The target was AIG2-like protein C from Arabidopsis thaliana.

Target sequence: MLSGKAAYDLFVYGSLQEPEVVYVLLNRVPDHVSAVLSGFHRFRLKGRVYPTILPDGTGKVNGKVLKGITDDELKMLDEFEDVEYDRKTVEVMLTDTSEKLQVETYVWKNKDDPDLYGEWDFEEWRQHDKEDFVTATKKFLENRRLPEAKTRMDTFKTFFKQDLENGKPLDS

Starting minibinder: SRLTPEEVVELFRDELLEEYRLYRPLMPSAARYFVERAAARAIREYEGREASLEELEAIYERVRRLAQ

Co-folded model of the target and the binder:
Amino acid sequence: MLSGKAAYDLFVYGSLQEPEVVYVLLNRVPDHVSAVLSGFHRFRLKGRVYPTILPDGTGKVNGKVLKGITDDELKMLDEFEDVEYDRKTVEVMLTDTSEKLQVETYVWKNKDDPDLYGEWDFEEWRQHDKEDFVTATKKFLENRRLPEAKTRMDTFKTFFKQDLENGKPLDS
Amino acid sequence: SRLTPEEVVELFRDELLEEYRLYRPLMPSAARYFVERAAARAIREYEGREASLEELEAIYERVRRLAQ
């Protein structure tokens, strides 16, 4: 079995800054370093606990670079971020070395979204929302733990069968 | 009698919106997964068949727009 060998570096600025979230998603915590993305602002989203970013000429976003992300890991992270984000290449500066690095990151698709407001705060999220987010992430992954799952539908069909076997009724 | 995605959403509106609203604040992928799971179960129970991915995607997008 050959693992995918293209390596990506991914700048993360929201829930993926949390090692527990990354561990649940990837089954490992990649090497990571602190970084700053200039020219962007990190917004709150009305009705959501997770953030996004968009270009903003004077803004800066503190985050981390996750190093050595494989093709398979990146595909899963794209699914985790769903359709609201575009993945784009940007330049960040590593805080420890001042080195500049070209990395992937997730940027909001809808630049005129009326839900964008304020400034998202990681420590606030960690204190209030992390546990619920980790729980939801684990449920998302139940989809992907099933044998031979290749698509969302295949994973769903297998997971649904296990629910019935385990006697977990849906309350309507 | 095969329901269209629009008819599925109309018949199971409250259940599908409840799943969306419960999970949407946390992460987009959880909302999609659980709405599609509820729709697939509804189609199986109501029509005795397995939904296609295309149907489930259409149902989810309609639920998402209705929730706004």
């Amino acid at each position: 079995m050959l693992s995918g060998k293209a390596a990506y570096d991914l700048f993360v600025y929201g829930s993926l800054q949390e090692p527990e979230v990354v561990y649940v998603l990837l089954n490992r915590v990649p090497d990571h370093v602190s970084a700053v993305l200039s020219g962007f602002h990190r917004f709150r989203l009305k009705g959501r606990v997770y953030p996004t970013i968009l270009p903003d000429g004077t803004g800066k976003v503190n985050g981390k670079v996750l190093k050595g992300i494989t093709d398979d890991e990146l595909k899963m992270l794209d699914e985790f971020e769903d359709v609201e984000y575009d993945r784009k290449t940007v330049e960040v500066m590593l805080t420890d070395t001042s080195e500049k690095l070209q990395v992937e990151t997730y940027v909001w698709k809808n630049k005129d979204d009326p839900d964008l407001y304020g400034e998202w705060d990681f420590e606030e999220w960690r204190q209030h929302d992390k546990e619920d987010f980790v729980t939801a992430t684990k449920k998302f992954l139940e989809n992907r733990r099933l044998p031979e799952a290749k698509t969302r539908m295949d994973t769903f069909k297998t997971f649904f069968k296990q629910d019935l076997e385990n006697g977990k009724p849906l309350d309507s | 009698s095969r329901l269209t995605p629009e008819e599925v959403v109309e018949l199971f509106r409250d259940e599908l919106l409840e799943e969306y609203r419960l999970y949407r604040p946390l992460m987009p992928s959880a909302a999609r997964y659980f709405v599609e799971r509820a729709a697939a179960r509804a189609i199986r129970e109501y029509e005795g068949r397995e939904a296609s991915l295309e149907e489930l995607e259409a149902i989810y997008e309609r639920v998402r727009r209705l929730a706004q």

Every structure and binding effect described here was predicted by computation, not measured.

## Mutant 1: R44A

R44A shortened Arg44 in binder helix 2. The starting design had no reliable placement on the target, so its contacts were unknown. With R44A, the predicted complex stayed as poor as before. The mutant could not be placed either, and the start remained the current lead.

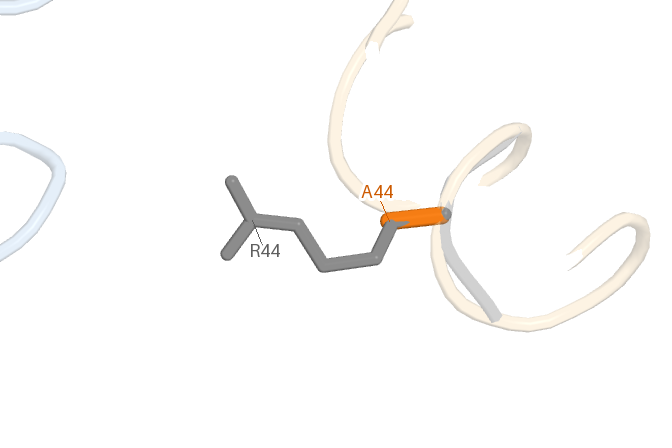
R44A, with the old side chain gray and the new one orange; target residues, blue in the close-ups, are too distant to be drawn here. Throughout, dashed lines are the polar contacts of just the one model drawn; some don't hold up in repeat predictions, and the text doesn't count them.

## Mutant 2: A51V, S52V

These edits put valines in place of the binder's loop residues Ala51 and Ser52, neither of which had assignable contacts. The mutant's predicted binding was equally poor. Adding hydrophobic bulk to the loop produced no dependable pose, and both edits were dropped.

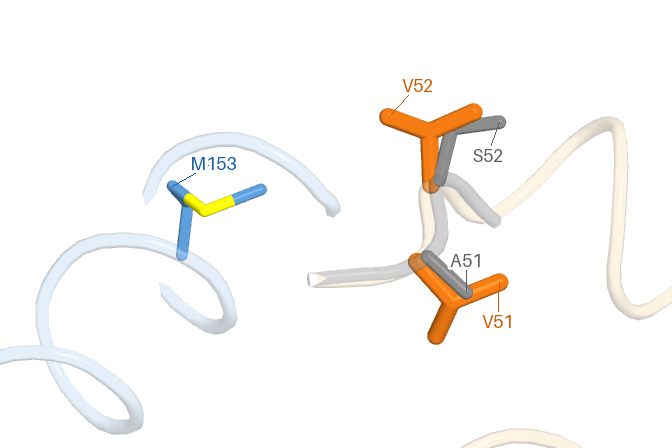
A51V and S52V, shown with target Met153.

## Mutant 3: P25G

P25G exchanged rigid Pro25 in binder helix 1, also without known partners, for flexible glycine. Predicted binding held at the current lead's poor level. The placement was still uncertain, and proline stayed.

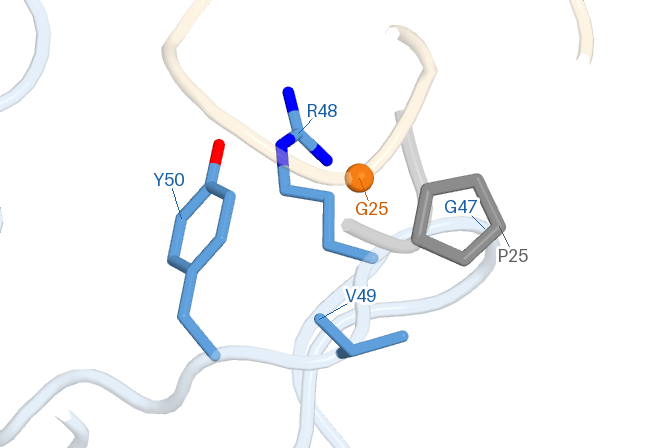
P25G, shown with target Gly47, Arg48, Val49 and Tyr50.

## Mutant 4: M27K, Y33F, R37L

M27K put a positive charge in the loop before binder helix 2, while Y33F and R37L removed a hydroxyl and a charge from that helix. None of the old residues had defined contacts. Owing to these edits, the predicted complex strengthened greatly, and the mutant became the current lead.

Binder Lys27 lay against target Phe80 and Phe133 and formed a salt bridge with Glu81. Binder Phe33 nestled among target Phe140, Asn143, Arg144 and Ala149, and binder Leu37 met target Asn143, Leu146, Glu148 and Ala149. Lysine plausibly suited its site by offering a hydrocarbon stem to the rings and a charged tip to the acid, while the less polar helix face was probably easier to bury. No edit could be credited alone.

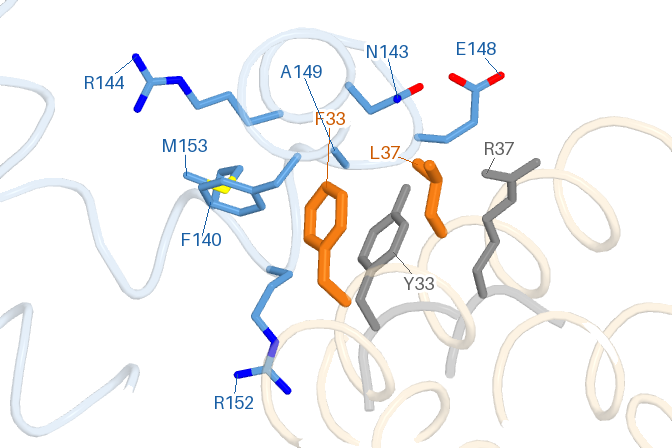
Y33F and R37L, shown with target residues including Phe140, Asn143, Arg144, Glu148 and Ala149.

## Mutant 5: P28T, L53E

Pro28, at the start of binder helix 2, had rested on target Tyr50 and Asp82. Leu53, in binder helix 3, had touched target Thr151 and Thr155. In the P28T, L53E mutant, predicted binding was enhanced, and both edits joined the current lead.

Binder Thr28 hydrogen-bonded to target Tyr50 and Glu84 while staying against Asp82, whereas binder Glu53 had no steady partner. Elsewhere, binder Leu26 gained contact with target Phe133, and binder Glu36 lost its salt bridge to target Arg152. The threonine hydroxyl, which made bonds unavailable to proline, was a likely contributor, although the edits were not separated.

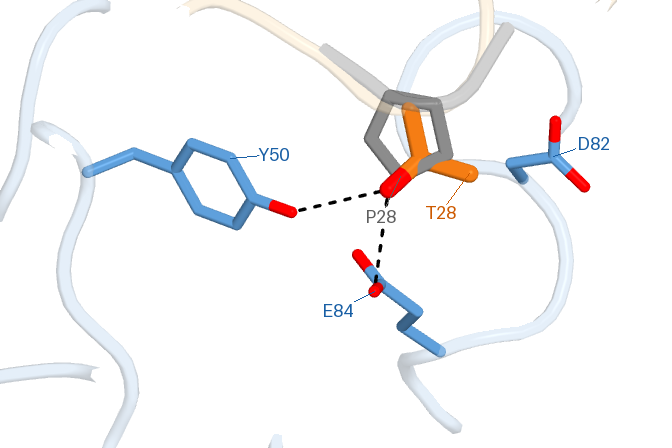
P28T, shown with target Tyr50, Asp82 and Glu84.

## Mutant 6: T28P, S29P, F33Y

All three edits fell in binder helix 2. Thr28 had bonded to target Tyr50 and Glu84, Ser29 had bonded to the backbone of target Phe80, and Phe33 had filled the patch around target Phe140. Predicted binding deteriorated versus the current lead, which was retained.

The binder shifted, bringing its Pro28 against target Arg48, Tyr50, Leu170 and Asp171, and its Pro29 against target Phe156 and Leu170. Binder Tyr33 hydrogen-bonded to target Asp82 and touched Met153 and Phe156. Losing the hydroxyls at the helix start, or adding one to a packed ring, may have disfavored the earlier pose.

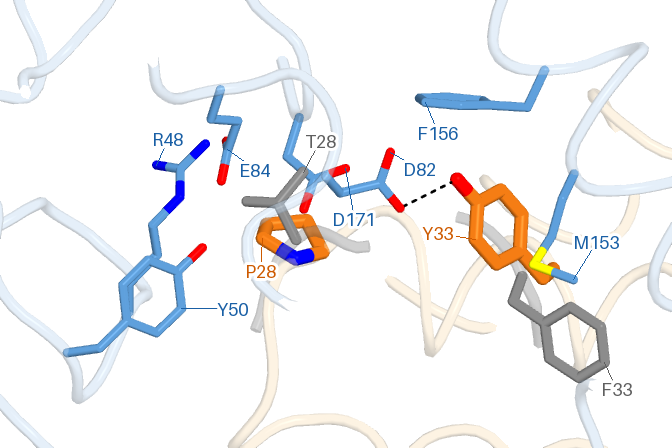
F33Y and T28P, shown with target residues including Tyr50, Asp82, Glu84, Met153 and Phe156.

## Mutant 7: K27R, S29L, R41Y

Lys27 in the binder's loop had paired with target Glu81. In binder helix 2, Ser29 had bonded to target Phe80, and Arg41 had formed a salt bridge with target Glu148. Owing to K27R, S29L and R41Y, the modelled complex weakened sharply, and none was kept.

Binder Arg27 preserved most of lysine's contacts, but the pose moved. Binder Leu29 lay on target Asp82 and Phe140 without the hydrogen bond, and binder Tyr41 met target Met153, Phe156 and Lys157. The lost polar links at positions 29 and 41 seemed the likelier causes, though neither was isolated here.

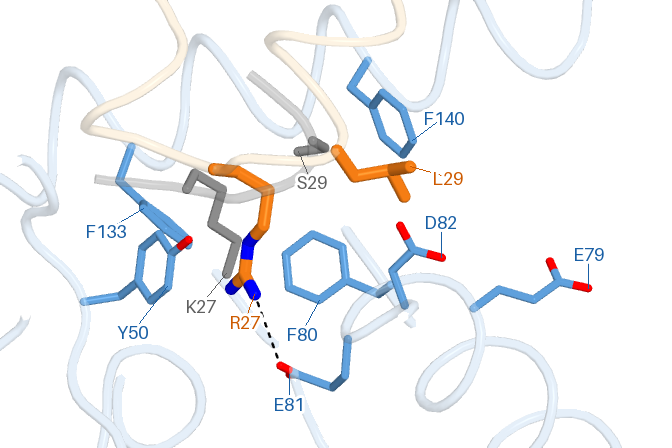
K27R and S29L, shown with target residues including Phe80, Glu81, Asp82, Phe133 and Phe140.

## Mutant 8: T28P, A42L

In binder helix 2, T28P removed the hydroxyl that bonded to target Tyr50 and Glu84, and A42L enlarged a residue with no steady target contact. This mutant's predicted binding was greatly diminished, so the current lead stood.

No credible pose remained. The missing hydrogen bonds probably mattered, but mutant 4 had docked with Pro28, so the binder's new Leu42 or inherited Glu53 may also have played a part.

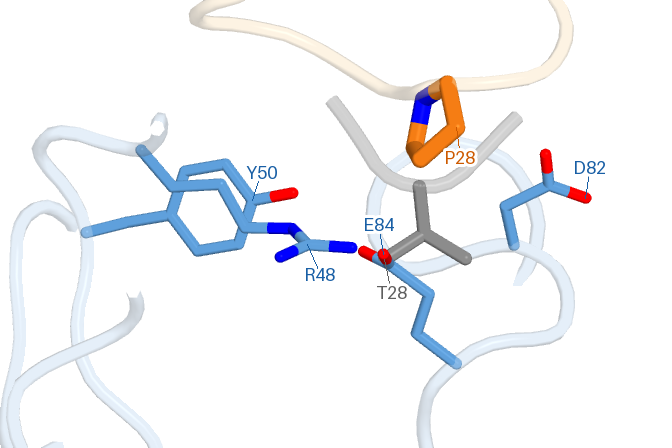
T28P, shown with target Arg48, Tyr50, Asp82 and Glu84.

## Mutant 9: P25A, L26W, R44E

In binder helix 1, Pro25 had shared a backbone hydrogen bond with target Val49, and Leu26 had leaned on target Asp132 and Phe133. Binder Arg44 had only grazed target Glu148. With P25A, L26W and R44E, predicted binding fell far below that of the current lead, and the edits were discarded.

The binder could no longer be placed reliably. Alanine may have loosened the helix end, tryptophan may have been too large, or glutamate may have been repelled by target Glu148.

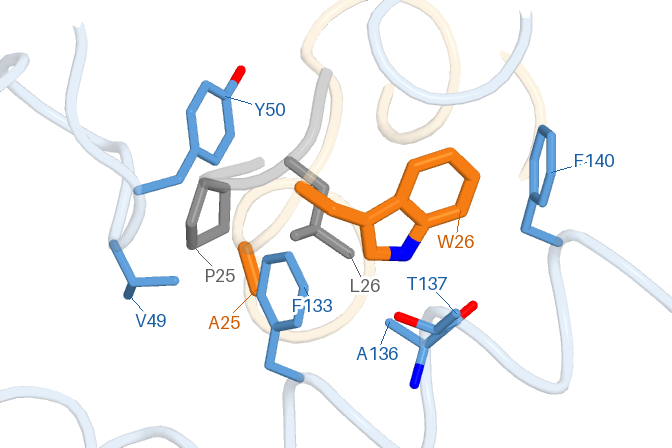
L26W and P25A, shown with target residues including Val49, Tyr50, Phe133 and Ala136.

## Mutant 10: R24Y

Arg24 in binder helix 1 had hydrogen-bonded to target Tyr50 and paired with target Glu84, while sitting near the like charge of target Arg48. Owing to R24Y, the predicted complex probably weakened, and arginine was kept.

Binder Tyr24 touched and hydrogen-bonded to target Arg48, but the pose shifted and binder Thr28 lost its bond to target Tyr50. Relieving the repulsion may not have repaid the loss of these polar links.

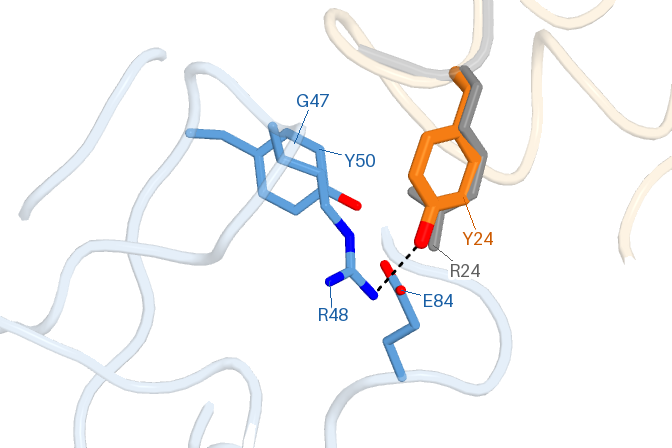
R24Y, shown with target Gly47, Arg48, Tyr50 and Glu84.

## Mutant 11: R44V

R44V placed a short, branched side chain in binder helix 2, where arginine had just brushed target Glu148. The mutant's predicted binding was much diminished, leaving the current lead unchanged.

In a displaced pose, binder Val44 met target Phe160, and binder Ser29 lost its bond to target Phe80. Arginine's faint contact did not explain so large a loss, though longer-range charge attraction or valine's poorer fit to helices might. R44A had made no difference, but in a design with no stable pose to lose.

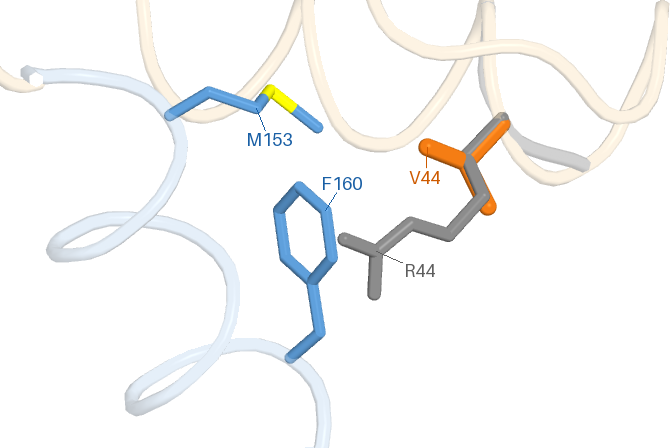
R44V, shown with target Met153 and Phe160.

## Mutant 12: T28P, F33Y

These edits restored two starting residues in binder helix 2. Thr28 had bonded to target Tyr50 and Glu84, and Phe33 had contacted target Phe140, Asn143, Arg144 and Ala149. Predicted binding deteriorated steeply versus the current lead, and neither edit was carried forward.

No trustworthy pose emerged, suggesting that at least one of the replaced residues helped seat the binder. The contacts did not explain why mutant 6, which also carried S29P, had suffered less.

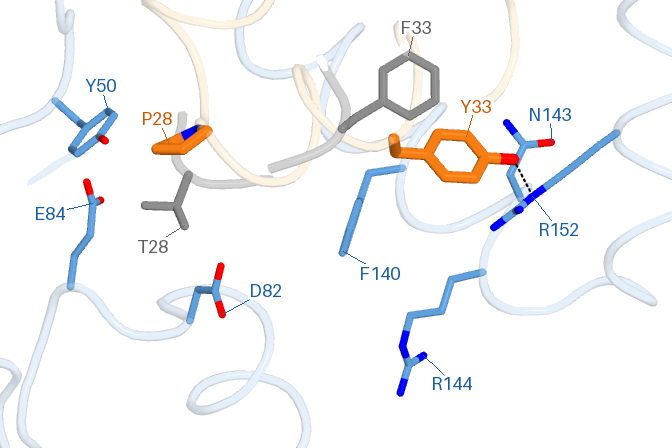
F33Y and T28P, shown with target residues including Tyr50, Glu84, Phe140, Asn143 and Arg144.

## Mutant 13: L56W

Leu56 in binder helix 3 had made no lasting contact with the target. Owing to L56W, the predicted complex strengthened slightly, and this mutant became the current lead.

Binder Trp56 only skimmed target Glu148 and Arg152. However, binder Glu36 regained its salt bridge to that arginine, and binder Glu53 came to rest against it. The larger ring may have helped indirectly, by settling this edge of the interface.

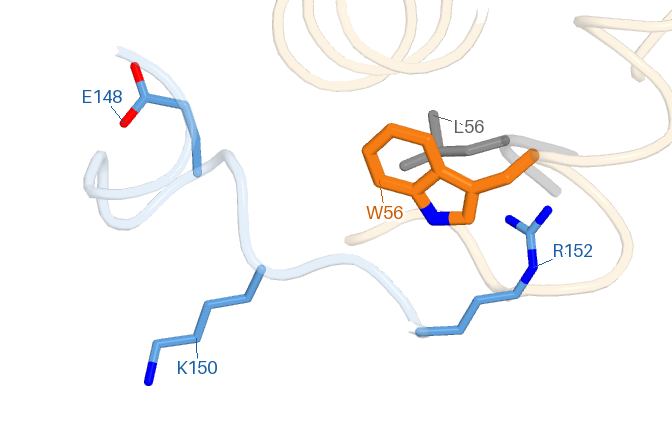
L56W, shown with target Glu148, Lys150 and Arg152.

## Mutant 14: S29A

S29A removed the hydroxyl from Ser29 in binder helix 2, which had bonded to the backbone of target Phe80 and sat against target Phe80 and Asp82. The mutant's predicted binding was greatly diminished, and serine stayed.

The binder lost its defined placement. Because the chemical change was so small, the hydrogen bond probably anchored the pose, consistent with the shifts in mutants carrying proline or leucine here.

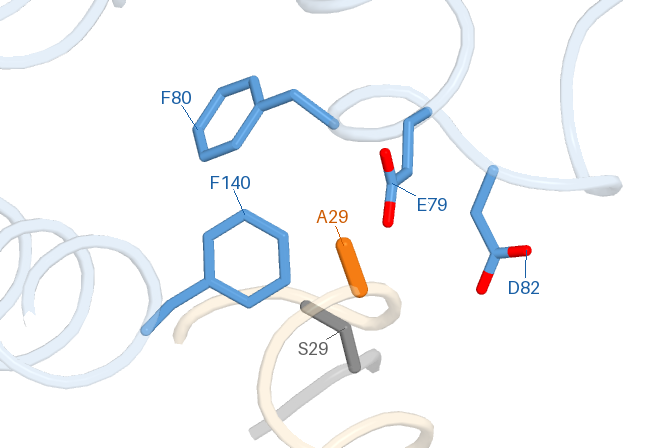
S29A, shown with target Glu79, Phe80, Asp82 and Phe140.

## What the predictions favored

Mutant 13 was the best design overall, carrying M27K, P28T, Y33F, R37L, L53E and L56W. Its predicted binding was far better than the start's, and its interface was modelled with moderate confidence.

Final sequence: SRLTPEEVVELFRDELLEEYRLYRPLKTSAARFFVELAAARAIREYEGREASEEEWEAIYERVRRLAQ

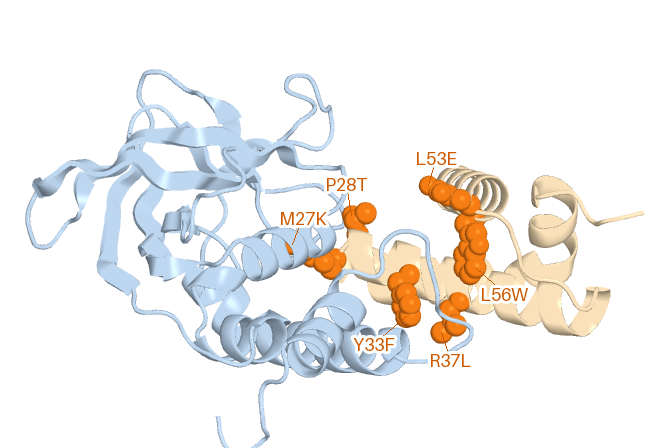
The final complex, with the target pale blue, the binder pale orange and side chains that differ from the start as orange spheres.

The predictions favored small hydroxyl-bearing residues at the start of binder helix 2: Ser29, the best supported, for the backbone of target Phe80, and Thr28 for target Tyr50 and Glu84. Just before them, the binder's Leu26 and Lys27 covered target Phe133, with the lysine also pairing with target Glu81.

Further along, the favored designs presented hydrophobic Phe33 and Leu37 to the target surface from Phe140 to Ala149, although these were only tested alongside other edits. Complementary charges bordered that patch, with binder Arg41 and Arg44 near target Glu148, and binder Glu36 and Glu53 near target Arg152. Binder Trp56 added a slight predicted gain.

The single edits most clearly worth avoiding were S29A and R44V, and probably R24Y as well. The predictions also disfavored combinations that put proline at binder position 28 or 29, tyrosine at 33 or 41, or a bulkier side chain at 26 or 29.